Editing a minibinder against a LytTR family transcriptional regulator

The target was a LytTR family transcriptional regulator from Taibaiella lutea.

Target sequence: MSNDTTNKSFSRHLENNRELFIKTGVRYEKLDLTNLLFVQTEGKYIALHFKDGKRLLRVSLVNFLKESSHLNLIRIHKGFAINTDYINSYTSQEVTVLDNEIPIGRSYKGNWVNYLNKTNKKNLGR

Starting binder sequence: VLTEEQIEEILEDIGFDADEVEDTLQEMRNDPEMSGRERRRSLQKIRDYIREAIRLVRRLLAQ

Computed backbone of the complex, before any changes:
């Protein structure tokens, strides 16, 4: 089994802003999540989609989001969480994150509406 | 006979199955429009994850 492409354990809580420690073999390596656009489930992995590539982690989306609560990620679908810093546009059915159309799931519309309400309140308070 | 790496992977898979059960339960609770058919399908997924987790635990216990 290759340790270079598989993160078998994600157990350390991230304290810092946009960083994630990933276990590779016996060591933990720091991953910079600054350019993270969105996260997508892929079987037992999640795919972290960056501006310049993709990285797979062997962890559930639920657990990743719990450990990454310091990031501007919101879950809008069973299989997707998006970084709100990179939202370009949206419809009632989807959110566009740069050039990526991400569907809004029926069970997750509350998360999306809550984000919109907070954003509208900030805009109005100006 | 399982290696330490194989044991760790099995433990991670059990954790994944548990996470998926909880996630599916939350999805069901948060969907006011879920049909009876959709609810049955979600319960079937939960059953399948639980069955898989039990299978994996039994593999470890056989060590």
């Amino acid at each position: 089994m290759s340790n270079d492409t598989t993160n078998k354990s994600f157990s350390r809580h991230l304290e810092n802003n946009r960083e994630l420690f990933i276990k590779t073999g016996v060591r933990y390596e720091k991953l910079d999540l600054t350019n993270l656009l969105f996260v997508q489930t892929e079987g037992k992995y999640i795919a972290l989609h960056f501006k310049d590539g993709k990285r797979l982690l062997r962890v559930s989306l639920v657990n990743f989001l719990k450990e990454s609560s310091h990031l501007n990620l919101i879950r809008i679908h069973k299989g997707f969480a998006i970084n709100t810093d990179y939202i370009n546009s949206y419809t009632s059915q989807e959110v566009t994150v740069l050039d990526n159309e991400i569907p809004i799931g029926r069970s997750y519309k509350g998360n999306w509406v809550n984000y919109l309400n907070k954003t509208n309140k900030k805009n109005l308070g100006r | 006979v399982l290696t330490e790496e194989q044991i760790e992977e099995i433990l991670e898979d059990i954790g994944f199955d548990a996470d998926e059960v909880e996630d599916t339960l939350q999805e069901m609770r948060n969907d006011p429009e879920m049909s009876g058919r959709e609810r049955r399908r979600s319960l079937q997924k939960i059953r399948d994850y639980i069955r898989e987790a039990i299978r994996l635990v039994r593999r470890l216990l056989a060590q």

All structures were computed rather than measured, and every binding outcome was a prediction drawn from the modelled interface.

The first round made G15Q, F16W and E20M in the binder's first helix. F16 had rested against target K44 and S60, E20 had grazed target S60 and K78, and G15 had no regular partner. Incorporating these edits was predicted to boost affinity, and the variant became the baseline, the best design so far. W16 kept the same partners, M20 grazed only S60, Q15 remained free, and binder D13 stopped packing against K44. The larger ring may have covered more surface, or replacing glycine may have steadied the helix.

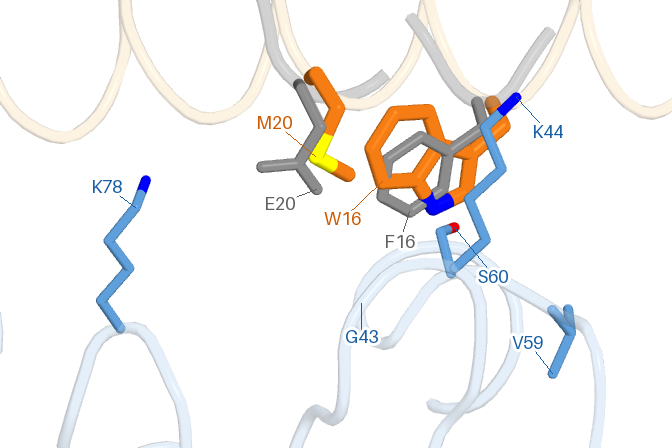
F16W and E20M near target G43, K44, V59, S60 and K78, with old side chains in gray, new ones in orange and target residues in blue. Throughout, dashed lines are the polar contacts of just the one model drawn; only those that persist from model to model count as bonds in the text.

Round two added L11E and D17Y to the same helix, where neither old residue consistently touched the target in the baseline. Carrying both, the design was predicted to be a stronger binder, and it became the new baseline. Y17 lay against target K44, E11 found no partner, and binder D31 gained packing with target S107. An aromatic ring along the lysine's hydrocarbon stem plausibly helped, although D17Y was not tested alone.

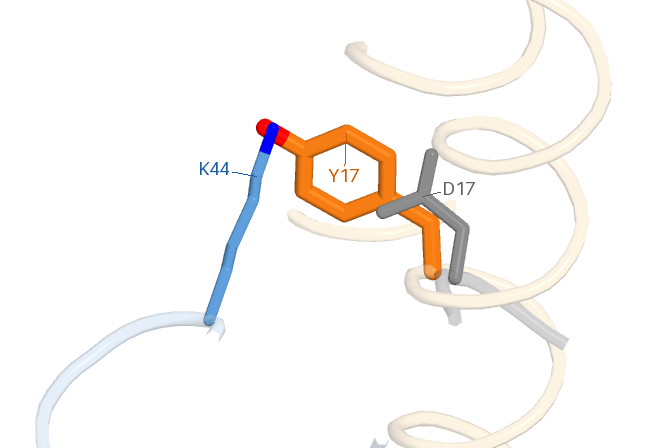
D17Y beside target K44.

Round three combined D13L, D19L and E38K. D13 had formed salt bridges with target K44 and R58, D19 had hydrogen-bonded to target S60 and leaned on S60 and V62, and E38, in the second helix, had paired with target R106. In simulations of the complex, the variant was predicted to bind far less favorably than the baseline and was discarded. It could not be placed reliably on the target, perhaps because it had lost three carboxylates facing a basic surface and brought a lysine near R106.

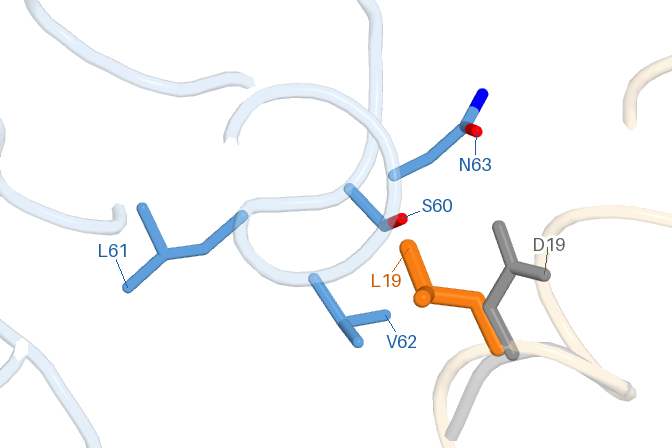
D19L laid onto the baseline pose, with target S60, L61, V62 and N63.

Round four made D13Y and E27K in the first helix. D13 had paired with target K44 and R58, while E27 had lain against target loop residues S107 and Y108. There was reason to expect much weaker binding, and the baseline stood. No dependable binding arrangement emerged. Tyrosine could not replace the aspartate's charge, and the added lysine probably made the binder still less complementary to the basic site.

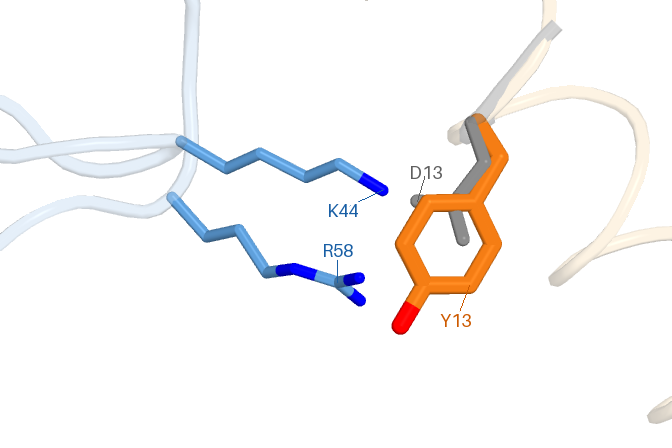
D13Y superimposed on the baseline pose, with target K44 and R58.

Round five brought together E22M, D23E and E27K. E22 had paired with K66 on a target helix, D23 had touched target V62 and paired with R75, and E27 had met target S107 and Y108. For this variant, predicted binding deteriorated sharply, and the edits were dropped. Its position on the target was uncertain, so new contacts could not be read. Removing one negative charge and reversing another was a likely cause.

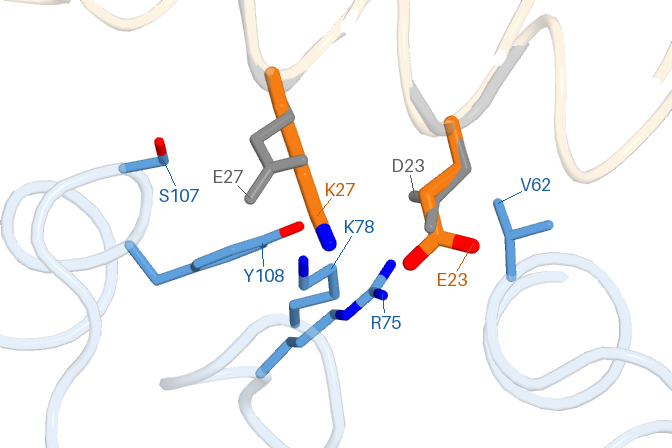
D23E and E27K laid onto the baseline pose, with target V62, R75, K78, S107 and Y108.

Round six introduced E27N, N30S and D31N around the end of the first helix. E27 had rested on target S107 and Y108, and N30 had brushed S107. D31, in the binder's loop, had packed against target R106 and S107, with a salt bridge to the former and a hydrogen bond to the latter. The mutant's computed binding was diminished, and it was set aside. N31 still packed against S107 and hydrogen-bonded to its backbone but lost R106, while N27 only brushed its partners and S30 had none. Neutral amides apparently could not stand in for the acids.

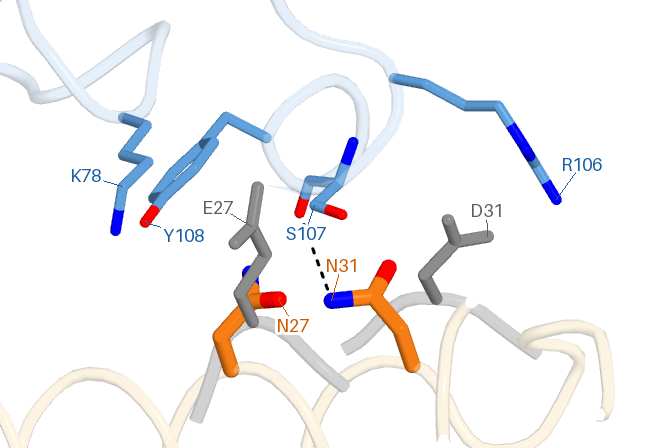
D31N and E27N near target K78, R106, S107 and Y108.

Round seven exchanged acids through E22D and D23E. E22 had reached target K66, and D23 had contacted target V62 and R75. Incorporating the pair was expected to reduce affinity, so neither was kept. D22 lost K66, E23 paired with target R75 and K78 but left V62, and binder E27 gained a hydrogen bond to target Y108. Since charge was conserved, side-chain length seemed to matter.

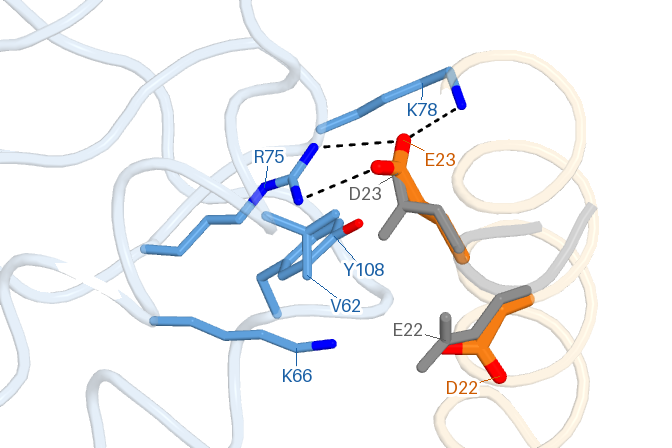
D23E and E22D with target V62, K66, R75, K78 and Y108.

Round eight made W16Q and E27W. W16 had covered target K44 and S60, and E27 had sat against target S107 and Y108. Carrying these edits, the design was predicted to be a far weaker binder than the baseline and was not retained. Modelling gave no trustworthy complex. Lost aromatic packing at position 16, a bulky ring in place of the acid at 27, or both could have been responsible.

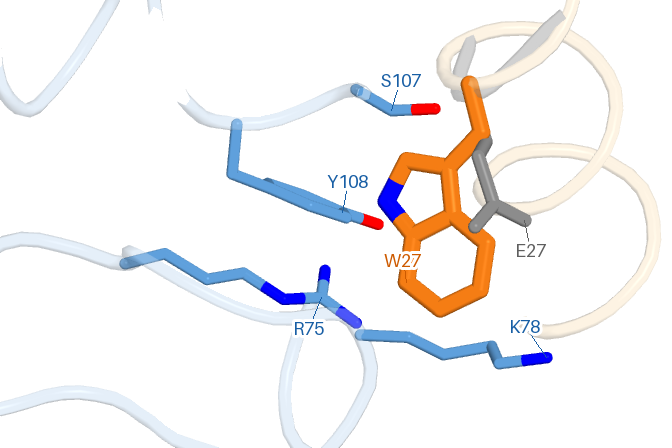
E27W superimposed on the baseline pose, with target R75, K78, S107 and Y108.

Round nine tried E27D and D31E, where E27 had touched target S107 and Y108 and D31 had engaged target R106 and S107. In simulations, the variant's computed binding was less favorable than that of the baseline, which stayed in place. D27 formed a salt bridge with target K78 and a hydrogen bond with Y108, E31 preserved the aspartate's interactions, and binder N30 gained a hydrogen bond to the S107 backbone. These contacts did not explain the decline.

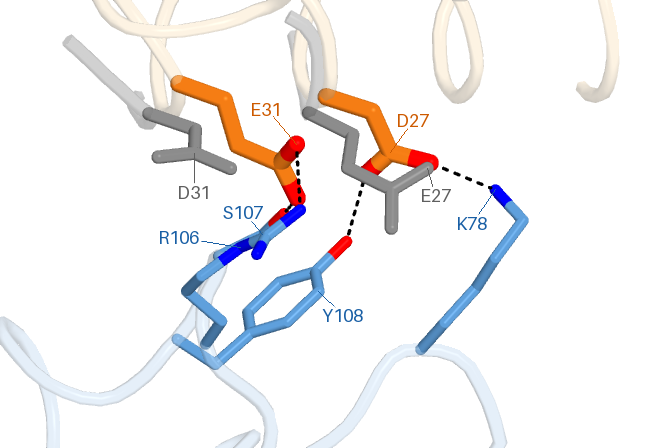
E27D and D31E beside target K78, R106, S107 and Y108.

Round ten placed E12L in the first helix and I50K in the second. Neither old residue had a lasting target contact in the baseline. There was reason to expect stronger binding, and the variant became the baseline. L12 settled against target R58, while K50 found no target partner. Binder Y17 and E27 lost their packing with target K44 and S107, respectively. Leucine against the arginine's hydrocarbon stem offered a plausible explanation, though an indirect effect of I50K remained possible.

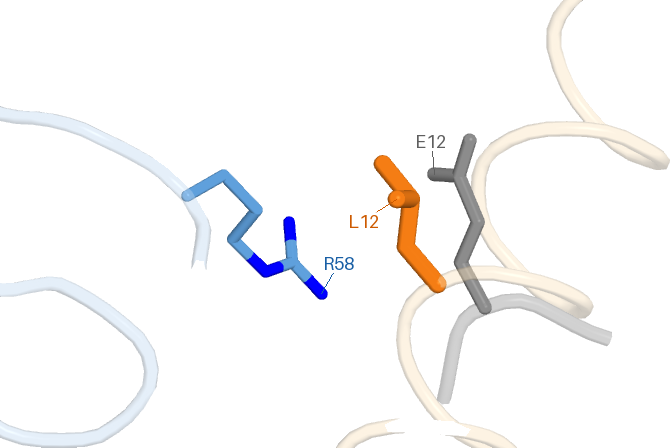
E12L beside target R58.

Round eleven made A18L and M28I in the first helix and L56G in the second, all at positions without regular target partners. For this variant, predicted binding deteriorated greatly, and the edits were rejected. The new residues also lacked partners, yet the binder shifted, losing the E9 salt bridge to target R58 and the packing of D13 on target K44 and W16 on target S60. The edits may have disturbed the binder's own fold, since glycine and branched isoleucine suit helices less well than the residues they replaced.

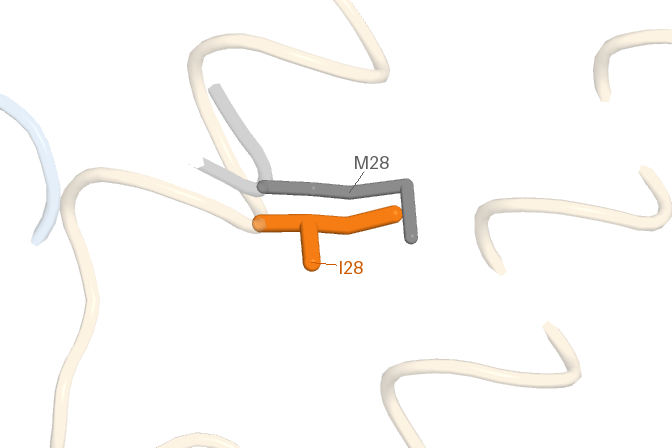
M28I, with no target residue near enough to be drawn.

Round twelve combined E27K and E33F. In this baseline, E27 had formed a salt bridge with target K78, and loop residue E33 had leaned on target R106. The mutant's modelled binding was diminished, and the baseline was kept. F33 still lay against R106, whereas K27 rested on target S107 without the K78 pairing. Losing negative charge beside these basic residues probably outweighed any benefit from packing.

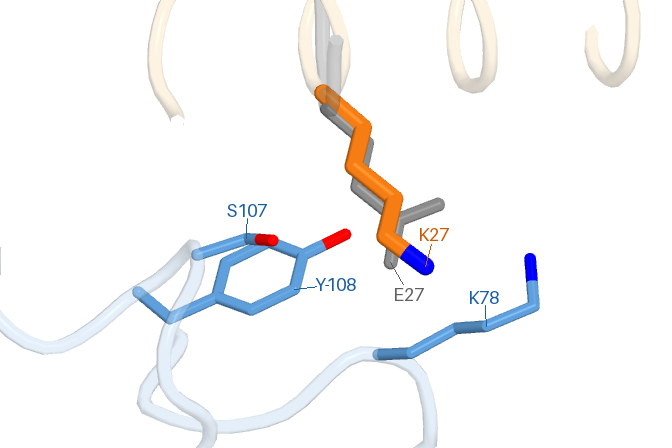
E27K near target K78, S107 and Y108.

Round thirteen introduced E22P, E27K and D31E. The old acids had paired with target K66, K78 and R106, respectively, and D31 had also held target S107. Incorporating the edits was predicted to reduce affinity, and none was carried forward. All three salt bridges disappeared, although K27 and E31 contacted S107, binder N30 hydrogen-bonded to its backbone, and binder Y17 regained packing with target K44. The lost pairings were a likely cause, and proline may also have strained the helix.

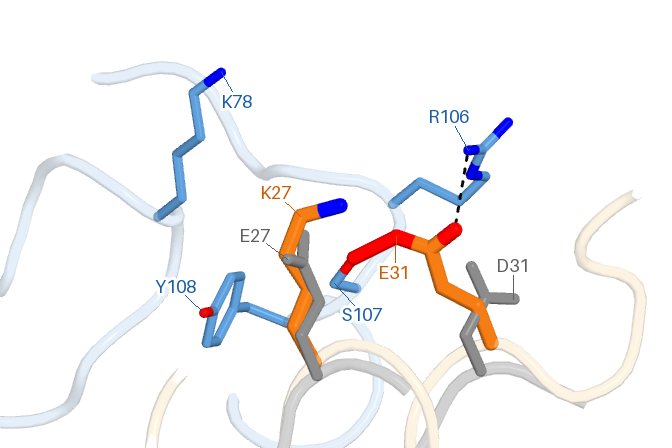
D31E and E27K with target K78, R106, S107 and Y108, the old binder laid onto the new pose.

Round fourteen made L25Q in the first helix and S35T in the loop, where neither old residue had steadily engaged the target. Carrying both, the design was expected to bind about as well as the baseline, which was retained. Q25 and T35 likewise had no partners, which may explain the indifference, although binder Y17 picked up packing with target K44.

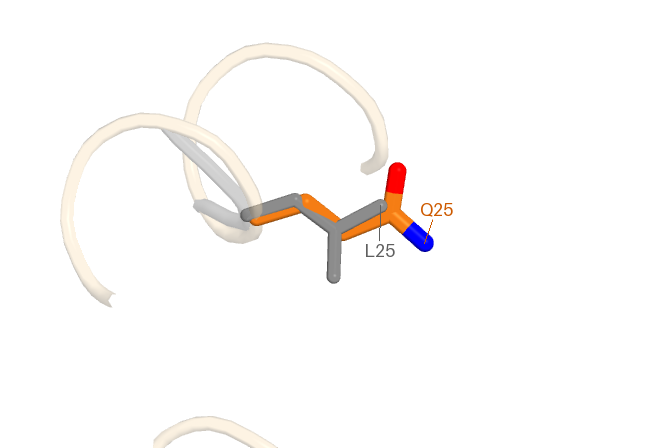
L25Q with the old binder laid onto the new pose and no target residue close enough to draw.

Round fifteen restored two starting residues through L12E and W16F and added N30D. L12 had lain on target R58, W16 had covered target K44 and S60, and N30 had grazed target S107. In simulations, the variant was predicted to bind less favorably than the baseline and was dropped. E12 only brushed R58, F16 and D30 kept their predecessors' contacts, and binder Y17 lost a hydrogen bond to K44. This suggested that leucine and tryptophan packed more usefully, without isolating either.

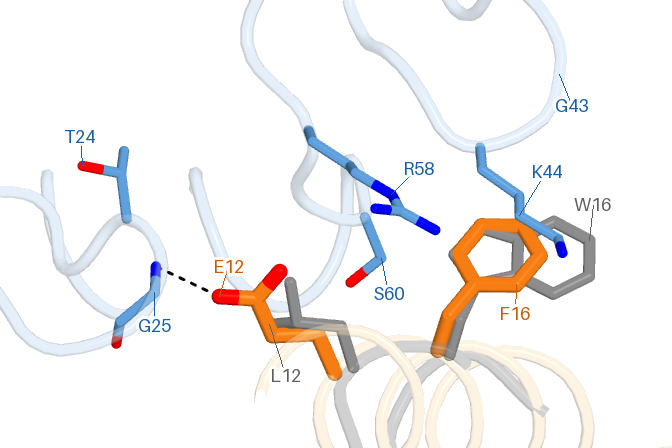
W16F and L12E with target T24, G25, G43, K44, R58 and S60.

Round sixteen made P32G and S35T at binder loop positions that had no persistent target contact. There was reason to expect binding to be neither stronger nor weaker, and the baseline stood. Neither new residue engaged the target, so these positions appeared tolerant of the edits.

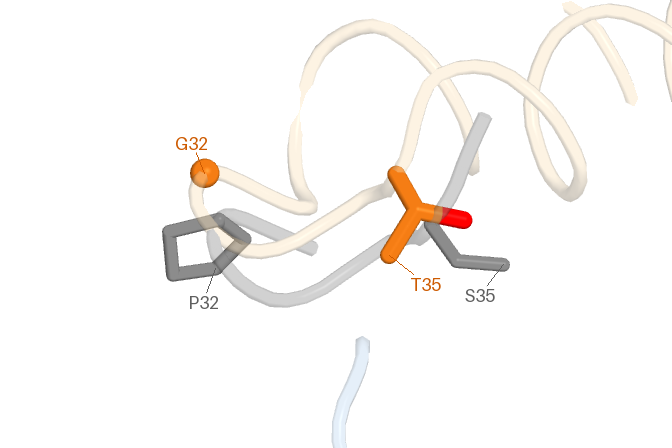
P32G and S35T, with no target residue close enough to show.

The best design overall came from round ten. It carried L11E, E12L, G15Q, F16W, D17Y, E20M and I50K, and was predicted to bind far better than the starting binder.

Final binder sequence: VLTEEQIEEIELDIQWYADMVEDTLQEMRNDPEMSGRERRRSLQKIRDYKREAIRLVRRLLAQ

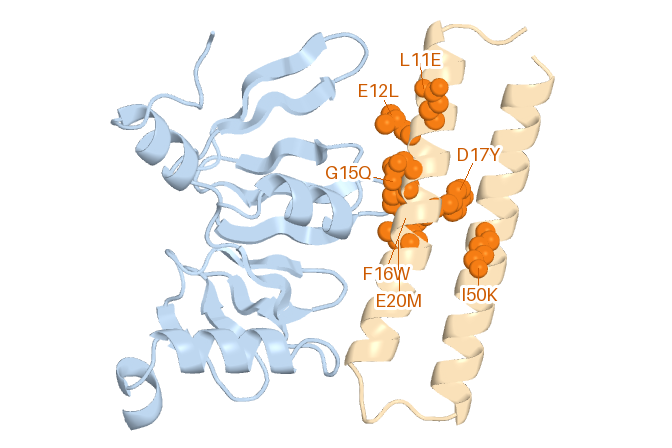
The whole final complex, with the target in pale blue, the binder in pale orange and side chains that differ from the start as orange spheres.

The predictions favored an acidic binder face matched to the target's lysines and arginines. Along the first helix, binder E8 paired with target K23, E9 with R58, D13 with K44 and R58, E22 with K66, D23 with R75, and E27 with K78, while D19 hydrogen-bonded to target S60. Binder D31, E33 and E38 gathered around target R106. Among these acids, the models preferred leucine at position 12 against target R58, tryptophan at 16 against target K44 and S60, and tyrosine at 17 beside K44, although each arrived together with other edits.

The predictions disfavored every combination that neutralized or reversed an acid at binder position 13, 19, 22, 27, 31, 33 or 38. Even exchanging aspartate and glutamate, at 22 and 23 or at 27 and 31, lowered predicted binding. The edits tried at 25, 32 and 35 were tolerated, but a lack of target contact did not make a position safe, and the models favored avoiding edits that might unsettle the helices supporting the interface.